Substitutions in an antibody Fv modelled against a Bacteroidota regulatory domain

The binder covered a largely helical surface, with adjoining loops, on the C-terminal domain of a transcriptional regulatory protein from Bacteroidota. That surface presented aromatic, polar and charged side chains. The binder was an antibody Fv, and residues were numbered sequentially along each chain, without an antibody numbering scheme.

Target sequence: MSHTGIEQELSHREAEILKRLCENRNQVVNTQNILLDLWGDDSFFNSRSLHVFITKLRHKLSKDERIRIVNVRGIGYKLIIN

Starting design: VH: QVQLQESGPGLVKPSETLSLTCTVSGGSISDRGYLWGWIRQPPGKGLEWIGSIESRGSADYNPSLKSRVTISVDTSKNQFSLKMNSMTAADTAVYYCAREDDYYDEDDGSERWEYFYYWGQGTLVTVSS VL: QSALTQPPSVSGAPGQRVAISCTGSSANIDDAGDVHWYQQLPRTAPKLLIYGNSNRPSGVPDRFSGSQSGTSASLVITGLQPEDEADYFCQSFDYYAVAIVFGTGTKVTVL

Co-folded model of the target and the binder:
Amino acid sequence: MSHTGIEQELSHREAEILKRLCENRNQVVNTQNILLDLWGDDSFFNSRSLHVFITKLRHKLSKDERIRIVNVRGIGYKLIIN
Amino acid sequence: QVQLQESGPGLVKPSETLSLTCTVSGGSISDRGYLWGWIRQPPGKGLEWIGSIESRGSADYNPSLKSRVTISVDTSKNQFSLKMNSMTAADTAVYYCAREDDYYDEDDGSERWEYFYYWGQGTLVTVSS
Amino acid sequence: QSALTQPPSVSGAPGQRVAISCTGSSANIDDAGDVHWYQQLPRTAPKLLIYGNSNRPSGVPDRFSGSQSGTSASLVITGLQPEDEADYFCQSFDYYAVAIVFGTGTKVTVL
């Protein structure tokens, strides 16, 4: 995703996660649903992996101040566009 | 103080199944914030993570071993176990069980990596006919 | 078998400084996760030496320190002692493979 004329390449997994968050923008996407869809199960290590991908997405999206990915603890992630 | 002790056969024939058990004492396998792992080390070589399990039975495995490994937990006995099918000479190693401590840093919103704080003494498993 | 790369050996005289590198990738070091270090004395189980890049568990002397930058981590031993002669392993999480990975190991020899 590019907003300020600066482009960063997304990994395949990053793009798949972002797509799901964008399709449900401003709504919580359940962690278990992301994990079952993209990893095949919701193990502890898969959940850790998802969190790392979210962190990398936050970093890559940080130049667009309108976009935030928030962690709704115990439930999932929400992409907010102001 | 938590202690872990591996038990099982020291000799396994080629193509057969290794079965090891780790007994936990000085603490409960059901305590929150821990995972229970198996790691092996071929003689004179490095460490290889085999897999980890939480007390409710959810497990993660090294992808290179996943097709032939099963880890299980028995909370009533305070134990967790390793089964590895189709053993070959390349599987000869010291097998360790260990407790993985969970670390989470709420201030920066990141989850930190689990590390192996308590280790068993290790048990040598030789694969030979 | 993905592994973090370490030099096979380093050596130093008592009192000297030695450094052990641990090199990985953006999938297993960098911002992906923290690096942990283990000391393994001959014929013993590994012992946690450093966790979370730079934290020492209780009982580990302050001559052991760790750091991480980019896709590499480093363990430094200052004031090298004869009892520091051991194998040292780094460890991280590879978020792409979804696996714990260890380094190849470094033998420290005290001359």
């Amino acid at each position: 995703m590019s907003h300020t004329g600066i482009e960063q390449e997304l990994s395949h997994r990053e793009a798949e996660i972002l797509k799901r968050l964008c399709e449900n923008r401003n709504q919580v996407v359940n962690t278990q649903n992301i994990l079952l869809d993209l990893w095949g199960d919701d193990s502890f290590f898969n959940s850790r992996s998802l969190h790392v991908f979210i962190t990398k997405l936050r970093h890559k999206l940080s130049k667009d101040e309108r976009i935030r990915i928030v962690n709704v603890r115990g439930i999932g992630y929400k992409l907010i566009i102001n | 103080q938590v202690q872990l002790q591996e038990s099982g056969p020291g000799l396994v024939k080629p193509s057969e199944t290794l079965s090891l058990t780790c007994t936990v004492s000085g603490g409960s396998i059901s305590d929150r914030g821990y995972l229970w792992g198996w790691i092996r080390q071929p003689p004179g070589k490095g460490l290889e993570w085999i897999g980890s399990i939480e007390s409710r039975g959810s497990a993660d495995y090294n992808p290179s071993l996943k097709s032939r490994v099963t880890i299980s937990v028995d909370t009533s006995k305070n134990q967790f176990s390793l089964k590895m099918n189709s053993m070959t000479a390349a599987d000869t190693a010291v097998y360790y069980c260990a407790r993985e401590d969970d670390y989470y840093d709420e201030d920066d919103g990141s989850e930190r990596w689990e590390y192996f704080y308590y280790w068993g003494q290790g048990t040598l498993v030789t694969v030979s006919s | 078998q993905s592994a973090l790369t370490q030099p096979p050996s380093v050596s130093g005289a008592p009192g000297q400084r030695v450094a052990i590198s641990c090199t990985g990738s953006s999938a297993n070091i960098d911002d992906a996760g923290d690096v942990h270090w283990y000391q393994q004395l001959p014929r013993t189980a590994p012992k946690l030496l450093i966790y979370g890049n730079s934290n020492r568990p209780s009982g580990v002397p302050d001559r052991f320190s760790g750091s991480q930058s980019g896709t590499s981590a480093s363990l430094v031993i200052t004031g090298l002692q004869p009892e520091d002669e051991a194998d040292y392993f780094c460890q991280s999480f590879d978020y792409y493979a979804v696996a714990i990975v260890f380094g190849t190991g470094t033998k420290v020899t005290v001359l």

Nothing was measured at the bench: all structures were predicted, and every outcome came from a score computed for the modelled interface. Each mutant was made from, and compared with, the best design up to that point, called the reference.

Heavy-chain A59Q + light-chain Y95T altered two loops of the starting design. Heavy-chain A59, in CDR-H2, only grazed target S43. Light-chain Y95, in CDR-L3, lay against target S49, V52, F53 and K56 and hydrogen-bonded to S49 through its backbone. The mutant was far inferior by the score, and no reliable pose was obtained. A threonine probably could not cover the surface spanned by the tyrosine ring, although the larger glutamine may also have contributed.

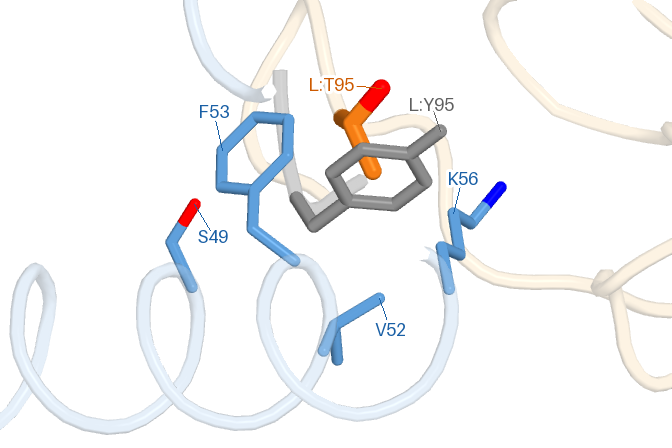
Light-chain Y95T near target S49, V52, F53 and K56, with the old side chain in gray, the new one in orange and target residues in blue. Throughout, dashed lines are the polar contacts of just the one model drawn; the discussion ignores those that don't recur across predictions.

In heavy-chain E111L + light-chain A32P, the CDR-H3 glutamate had rested on target R48 and H51, with a backbone hydrogen bond to H51, while the CDR-L1 alanine had brushed target K56. The score placed this mutant far below the reference. The model could not position it with confidence, so the cause remained open. Leucine may have fitted poorly at that point in CDR-H3, or proline may have distorted CDR-L1.

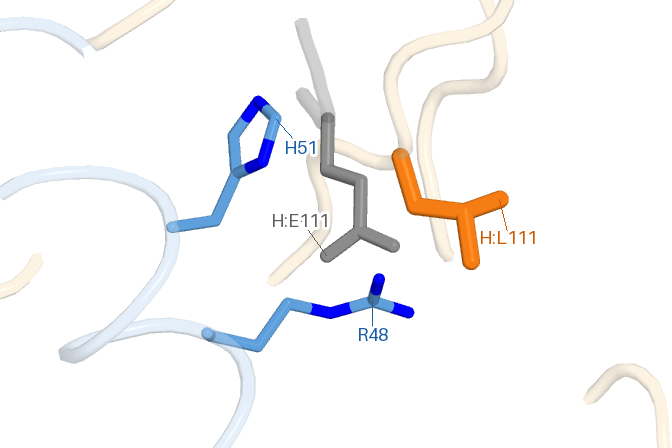
Heavy-chain E111L, laid onto the earlier design's pose, with target R48 and H51.

Heavy-chain G109E replaced a CDR-H3 glycine whose backbone hydrogen-bonded to target H51. This mutant was superior by the score and became the reference. The glutamate made only marginal contact with target N71, and heavy-chain R112 came to lie against target R48 despite their shared positive charge. These contacts did not explain the gain, though replacing a flexible glycine may have changed the preferred shape of the loop.

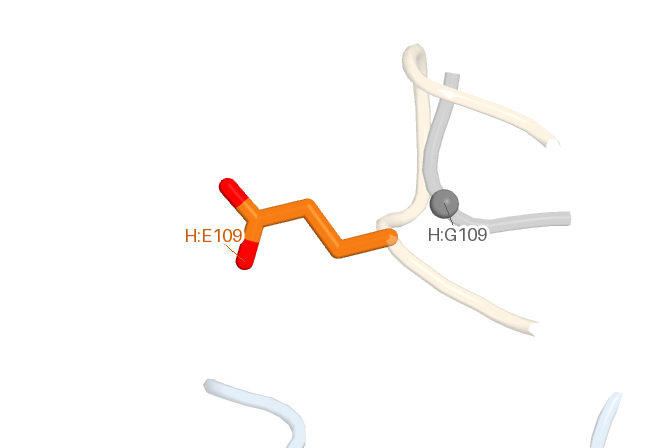
Heavy-chain G109E, with no target residue close enough to be drawn.

Heavy-chain S52G + light-chain D31S shortened a CDR-H2 serine that touched target F45 and a CDR-L1 aspartate at the fringe of target H59. The result was inferior by the score. Neither new residue kept a steady contact, and heavy-chain E114 lost its salt bridge to target R48. Heavy-chain W113 moved against R48 and light-chain Y95 gained a hydrogen bond to target K56, evidently without compensating. Thinner packing around F45 was one plausible cause, but the two substitutions were not separated.

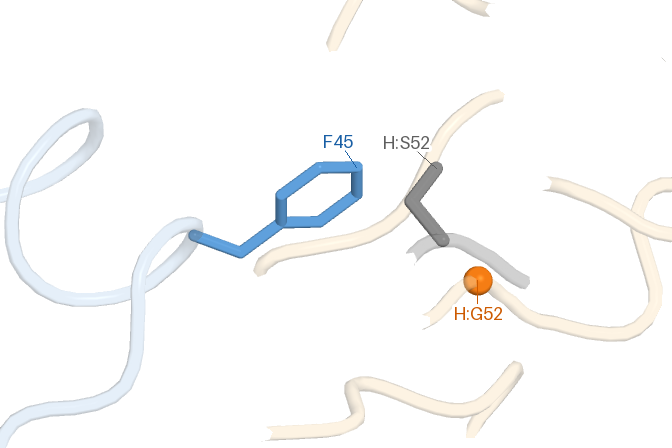
Heavy-chain S52G beside target F45.

Heavy-chain E100L changed a CDR-H3 glutamate that lay against the ring of target F45. By the score it was superior, and it was carried forward with G109E. The leucine occupied the same contact, while heavy-chain R112 no longer pressed on target R48. A nonpolar side chain probably suited the phenyl ring better than a carboxylate, which is costly to remove from water, although the change at R112 may also have mattered.

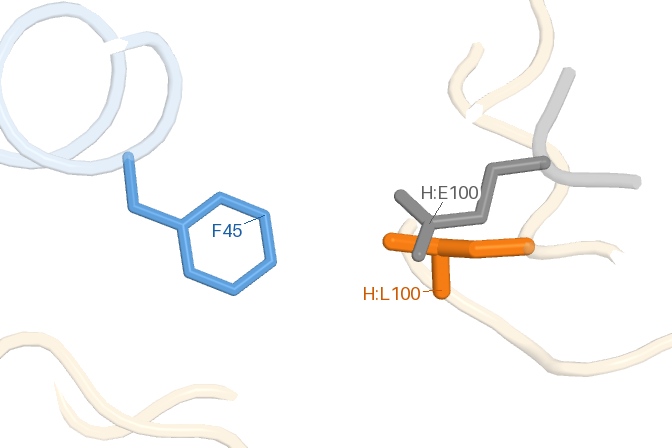
Heavy-chain E100L beside target F45.

Heavy-chain S58T + E114F involved a CDR-H2 serine in faint contact with target S43 and F44, and the CDR-H3 glutamate that formed a salt bridge with target R48. The pair proved superior by the score, and both substitutions entered the reference. Heavy-chain T58 settled on S43, and heavy-chain F114 reached F44, F45 and R48 together. Heavy-chain L35 gained contact with F45, and heavy-chain E54 with both the ring and the backbone of F44, while heavy-chain D60 lost a hydrogen bond to the F45 backbone. An aromatic ring can pack with other rings and against an arginine, which may have outweighed the lost salt bridge, but this mutant could not apportion the credit.

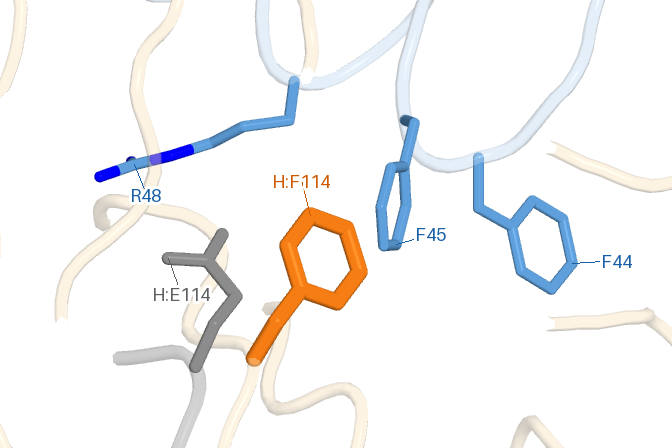
Heavy-chain E114F among target F44, F45 and R48.

Heavy-chain L100E + light-chain D30S restored the glutamate in place of the leucine on target F45 and changed a CDR-L1 aspartate that had no persistent target contact. The score was essentially unchanged, and the reference was kept. Heavy-chain E100 only skimmed F45, and light-chain S30 skimmed target K56. Heavy-chain S52 gained contact with F45 and heavy-chain D108 formed a salt bridge with target R48, whereas light-chain Y96 left target F53. The advantage of leucine therefore seemed to depend on its surroundings, or was offset here by the second substitution.

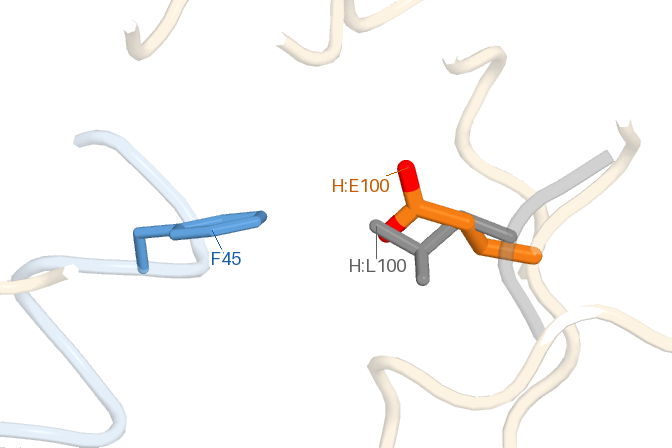
Heavy-chain L100E next to target F45.

Heavy-chain D102T + E111P removed two acids from CDR-H3. D102 had been at the edge of target F44, and E111 had lain against target R48, now with a salt bridge to it. This mutant was superior by the score and was adopted as the reference. Heavy-chain T102 had no steady contact, but heavy-chain P111 fitted against target F44, S47 and R48. Further along the interface, heavy-chain E106 and D107 made backbone hydrogen bonds to target R73, and heavy-chain D108 bonded to target H51. Proline may have stiffened the loop in a useful shape, something leucine would not have done, although a benefit from D102T could not be excluded.

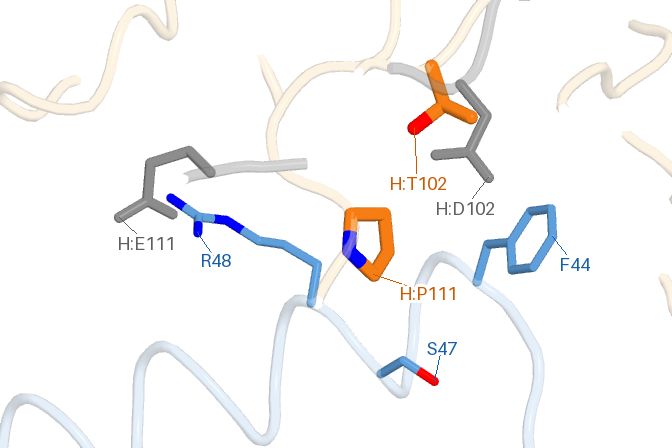
Heavy-chain E111P and D102T with target F44, S47 and R48, the old binder laid onto the new pose.

Heavy-chain L35D put an acid at a CDR-H1 position where leucine contacted both target F44 and F45. On the score, it was far inferior to the reference. The aspartate retained only a trace of contact with F44, and heavy-chain E109 lost a hydrogen bond to the backbone of target G74. This single substitution suggested that the two rings needed a well-fitted nonpolar partner here, a role that a short, charged side chain could not fill.

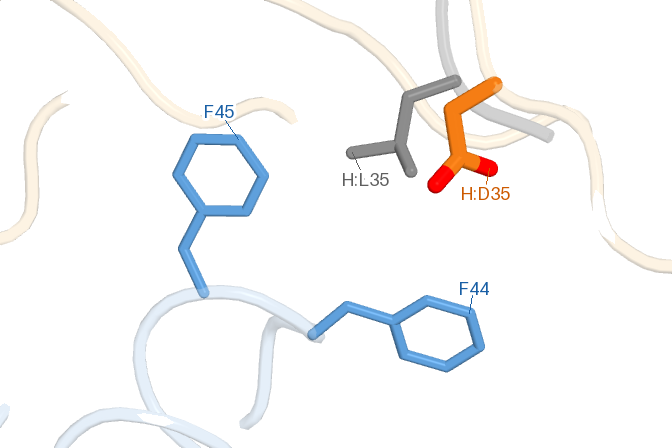
Heavy-chain L35D near target F44 and F45.

Heavy-chain T58S + D107E trimmed the threonine resting on target S43 and lengthened the aspartate whose backbone bonded to target R73. The score did not distinguish the mutant from the reference, which was retained. Heavy-chain S58 hydrogen-bonded to target D41, and heavy-chain E107 kept the bond to R73, as expected for a main-chain contact. Both positions appeared to tolerate conservative changes, which pointed indirectly to E114F as the larger part of the earlier paired gain.

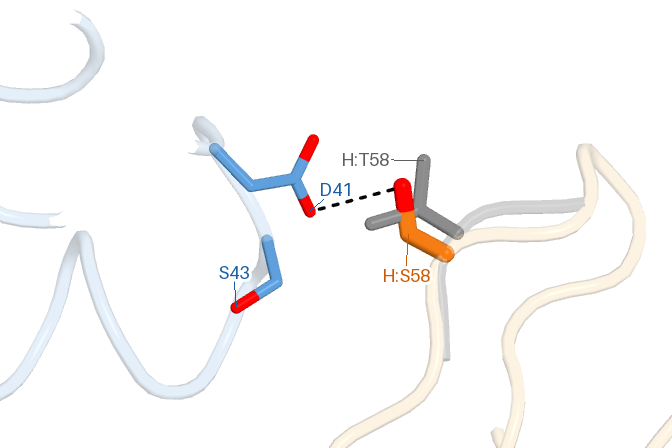
Heavy-chain T58S with target D41 and S43.

Heavy-chain F114H exchanged the ring that touched target F44, F45 and R48 for a smaller, more polar one. The mutant was inferior by the score. The histidine held no steady target contact, and heavy-chain E54 lost its packing against F44, although heavy-chain T102 gained some. Aromatic character alone was apparently insufficient, and the size and hydrophobicity of phenylalanine probably mattered.

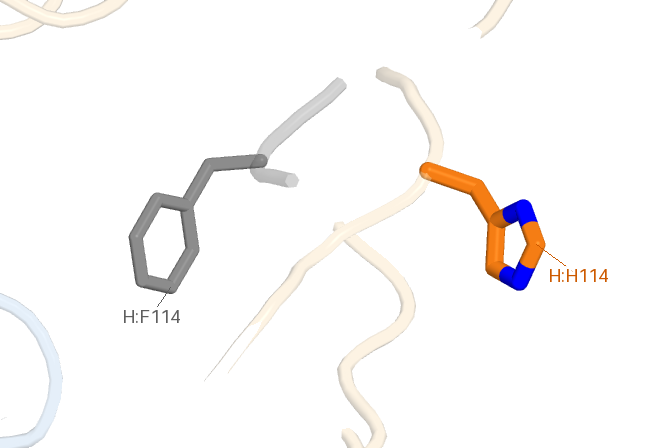
Heavy-chain F114H, the old binder laid onto the new pose, with no target residue close enough to be drawn.

Heavy-chain F114L + light-chain Y95V made two aromatic residues aliphatic. The phenylalanine had spanned target F44, F45 and R48, and the tyrosine had covered target V52, F53 and K56, with its backbone bonded to target S49. The score ranked this mutant as far inferior. Heavy-chain L114 kept both phenylalanines but missed R48, and light-chain V95 kept S49, V52 and F53 but missed K56. Each smaller side chain thus lost a basic partner, suggesting that the reach of the rings was useful, though their separate contributions were unknown.

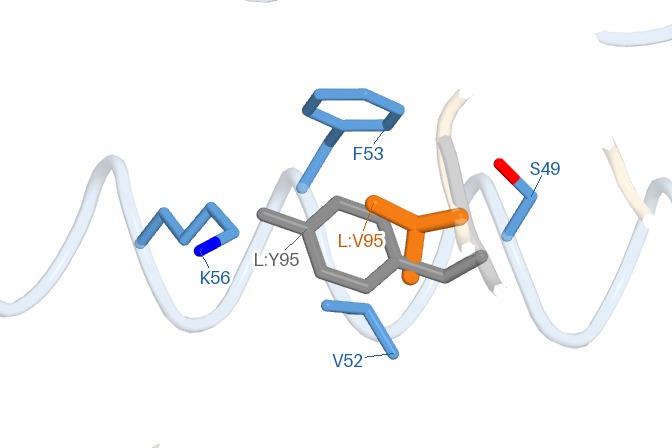
Light-chain Y95V with target S49, V52, F53 and K56.

Heavy-chain F114V + light-chain V98L shrank the same phenylalanine, bridging target F44, F45 and R48, and enlarged a CDR-L3 valine that sat on F45. A far inferior score resulted. Heavy-chain V114 touched F44 and F45 but not R48, and light-chain L98 contacted target W39 instead of F45. Heavy-chain L35 also lost F45, and heavy-chain E54 lost its packing on F44. The enclosure of the two target rings had probably loosened, through either substitution or both.

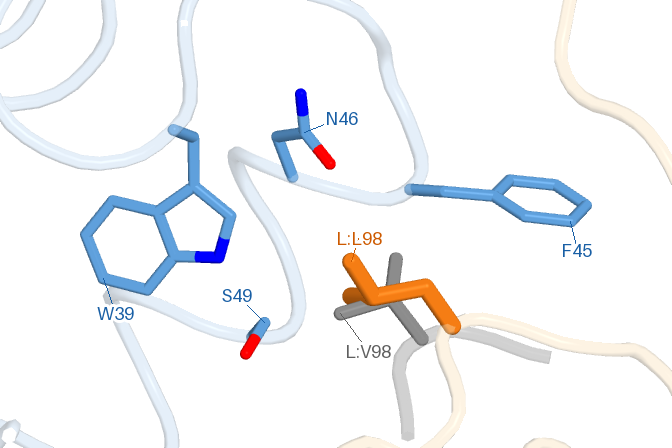
Light-chain V98L with target W39, F45, N46 and S49.

Heavy-chain E54Q neutralized a CDR-H2 glutamate that lay against target F44 and hydrogen-bonded to its backbone. The mutant was equivalent by the score, so the reference stood. Glutamine preserved both contacts, implying that length and hydrogen-bonding ability counted for more here than charge.

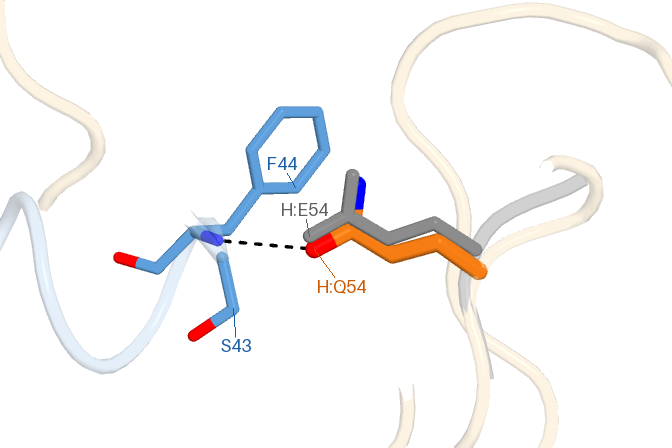
Heavy-chain E54Q beside target S43 and F44.

Heavy-chain L35W + E109Q enlarged the leucine on target F44 and F45 and neutralized the glutamate, which in this reference lay against target R73 and hydrogen-bonded to target N71 and the G74 backbone. This combination was far inferior by the score. The pose shifted, leaving heavy-chain W35 on F44 alone and heavy-chain Q109 with a backbone bond to target H51. Heavy-chain E54 and R56 lost their bonds to the backbones of target F44 and D42, although heavy-chain K66 gained a salt bridge to target D41. Tryptophan may have been too bulky for its site, or the loss of charge near R73 may have released the loop.

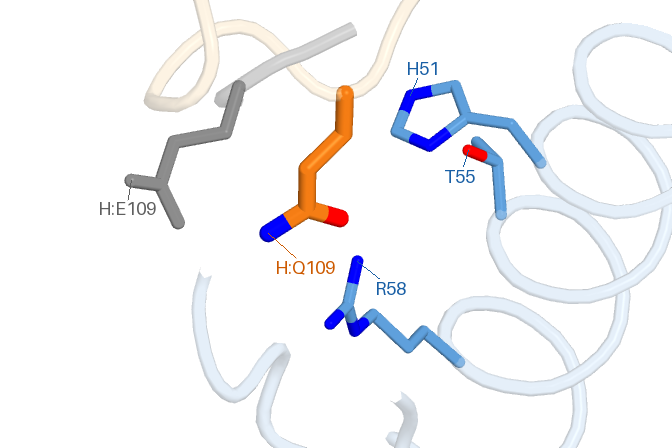
Heavy-chain E109Q with target H51, T55 and R58, the old binder laid onto the new pose.

The best design overall was the reference established by heavy-chain D102T + E111P. It carried heavy-chain S58T + E100L + D102T + G109E + E111P + E114F and an unchanged light chain. It was far superior to the starting design by the score, and its interface was predicted with confidence.

Final design: VH: QVQLQESGPGLVKPSETLSLTCTVSGGSISDRGYLWGWIRQPPGKGLEWIGSIESRGTADYNPSLKSRVTISVDTSKNQFSLKMNSMTAADTAVYYCARLDTYYDEDDESPRWFYFYYWGQGTLVTVSS VL: QSALTQPPSVSGAPGQRVAISCTGSSANIDDAGDVHWYQQLPRTAPKLLIYGNSNRPSGVPDRFSGSQSGTSASLVITGLQPEDEADYFCQSFDYYAVAIVFGTGTKVTVL

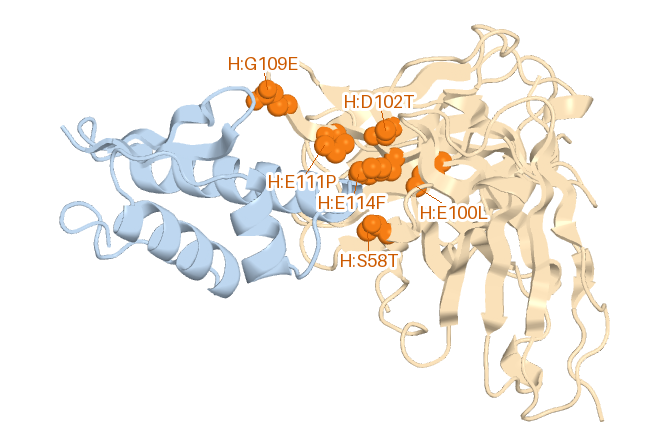
The whole final complex, with the target in pale blue, the binder in pale orange and the side chains that differ from the start as orange spheres.

The predictions favored, above all, a close nonpolar enclosure of target F44 and F45. Its best-supported members were heavy-chain L35 and F114, the latter also reaching target R48. They were joined on F45 by heavy-chain W49 and L100 and light-chain F93, V98 and I100, with the preference for leucine at heavy-chain 100 less certain. A second patch, target V52, F53 and K56, appeared to want a large aromatic residue such as light-chain Y95, although that position was changed only in pairs. In CDR-H3, the favored designs had glutamate at heavy-chain 109, near target N71, R73 and G74, and proline at 111, against target F44, S47 and R48. Salt bridges to R48 from heavy-chain 111 and 114 were dispensable, and conservative polar changes were tolerated at heavy-chain 54, 58 and 107. The predictions argued against an acid at heavy-chain 35 or histidine at 114 and, on the weaker evidence of paired substitutions, against tryptophan at heavy-chain 35 or smaller, nonaromatic side chains at heavy-chain 114 and light-chain 95.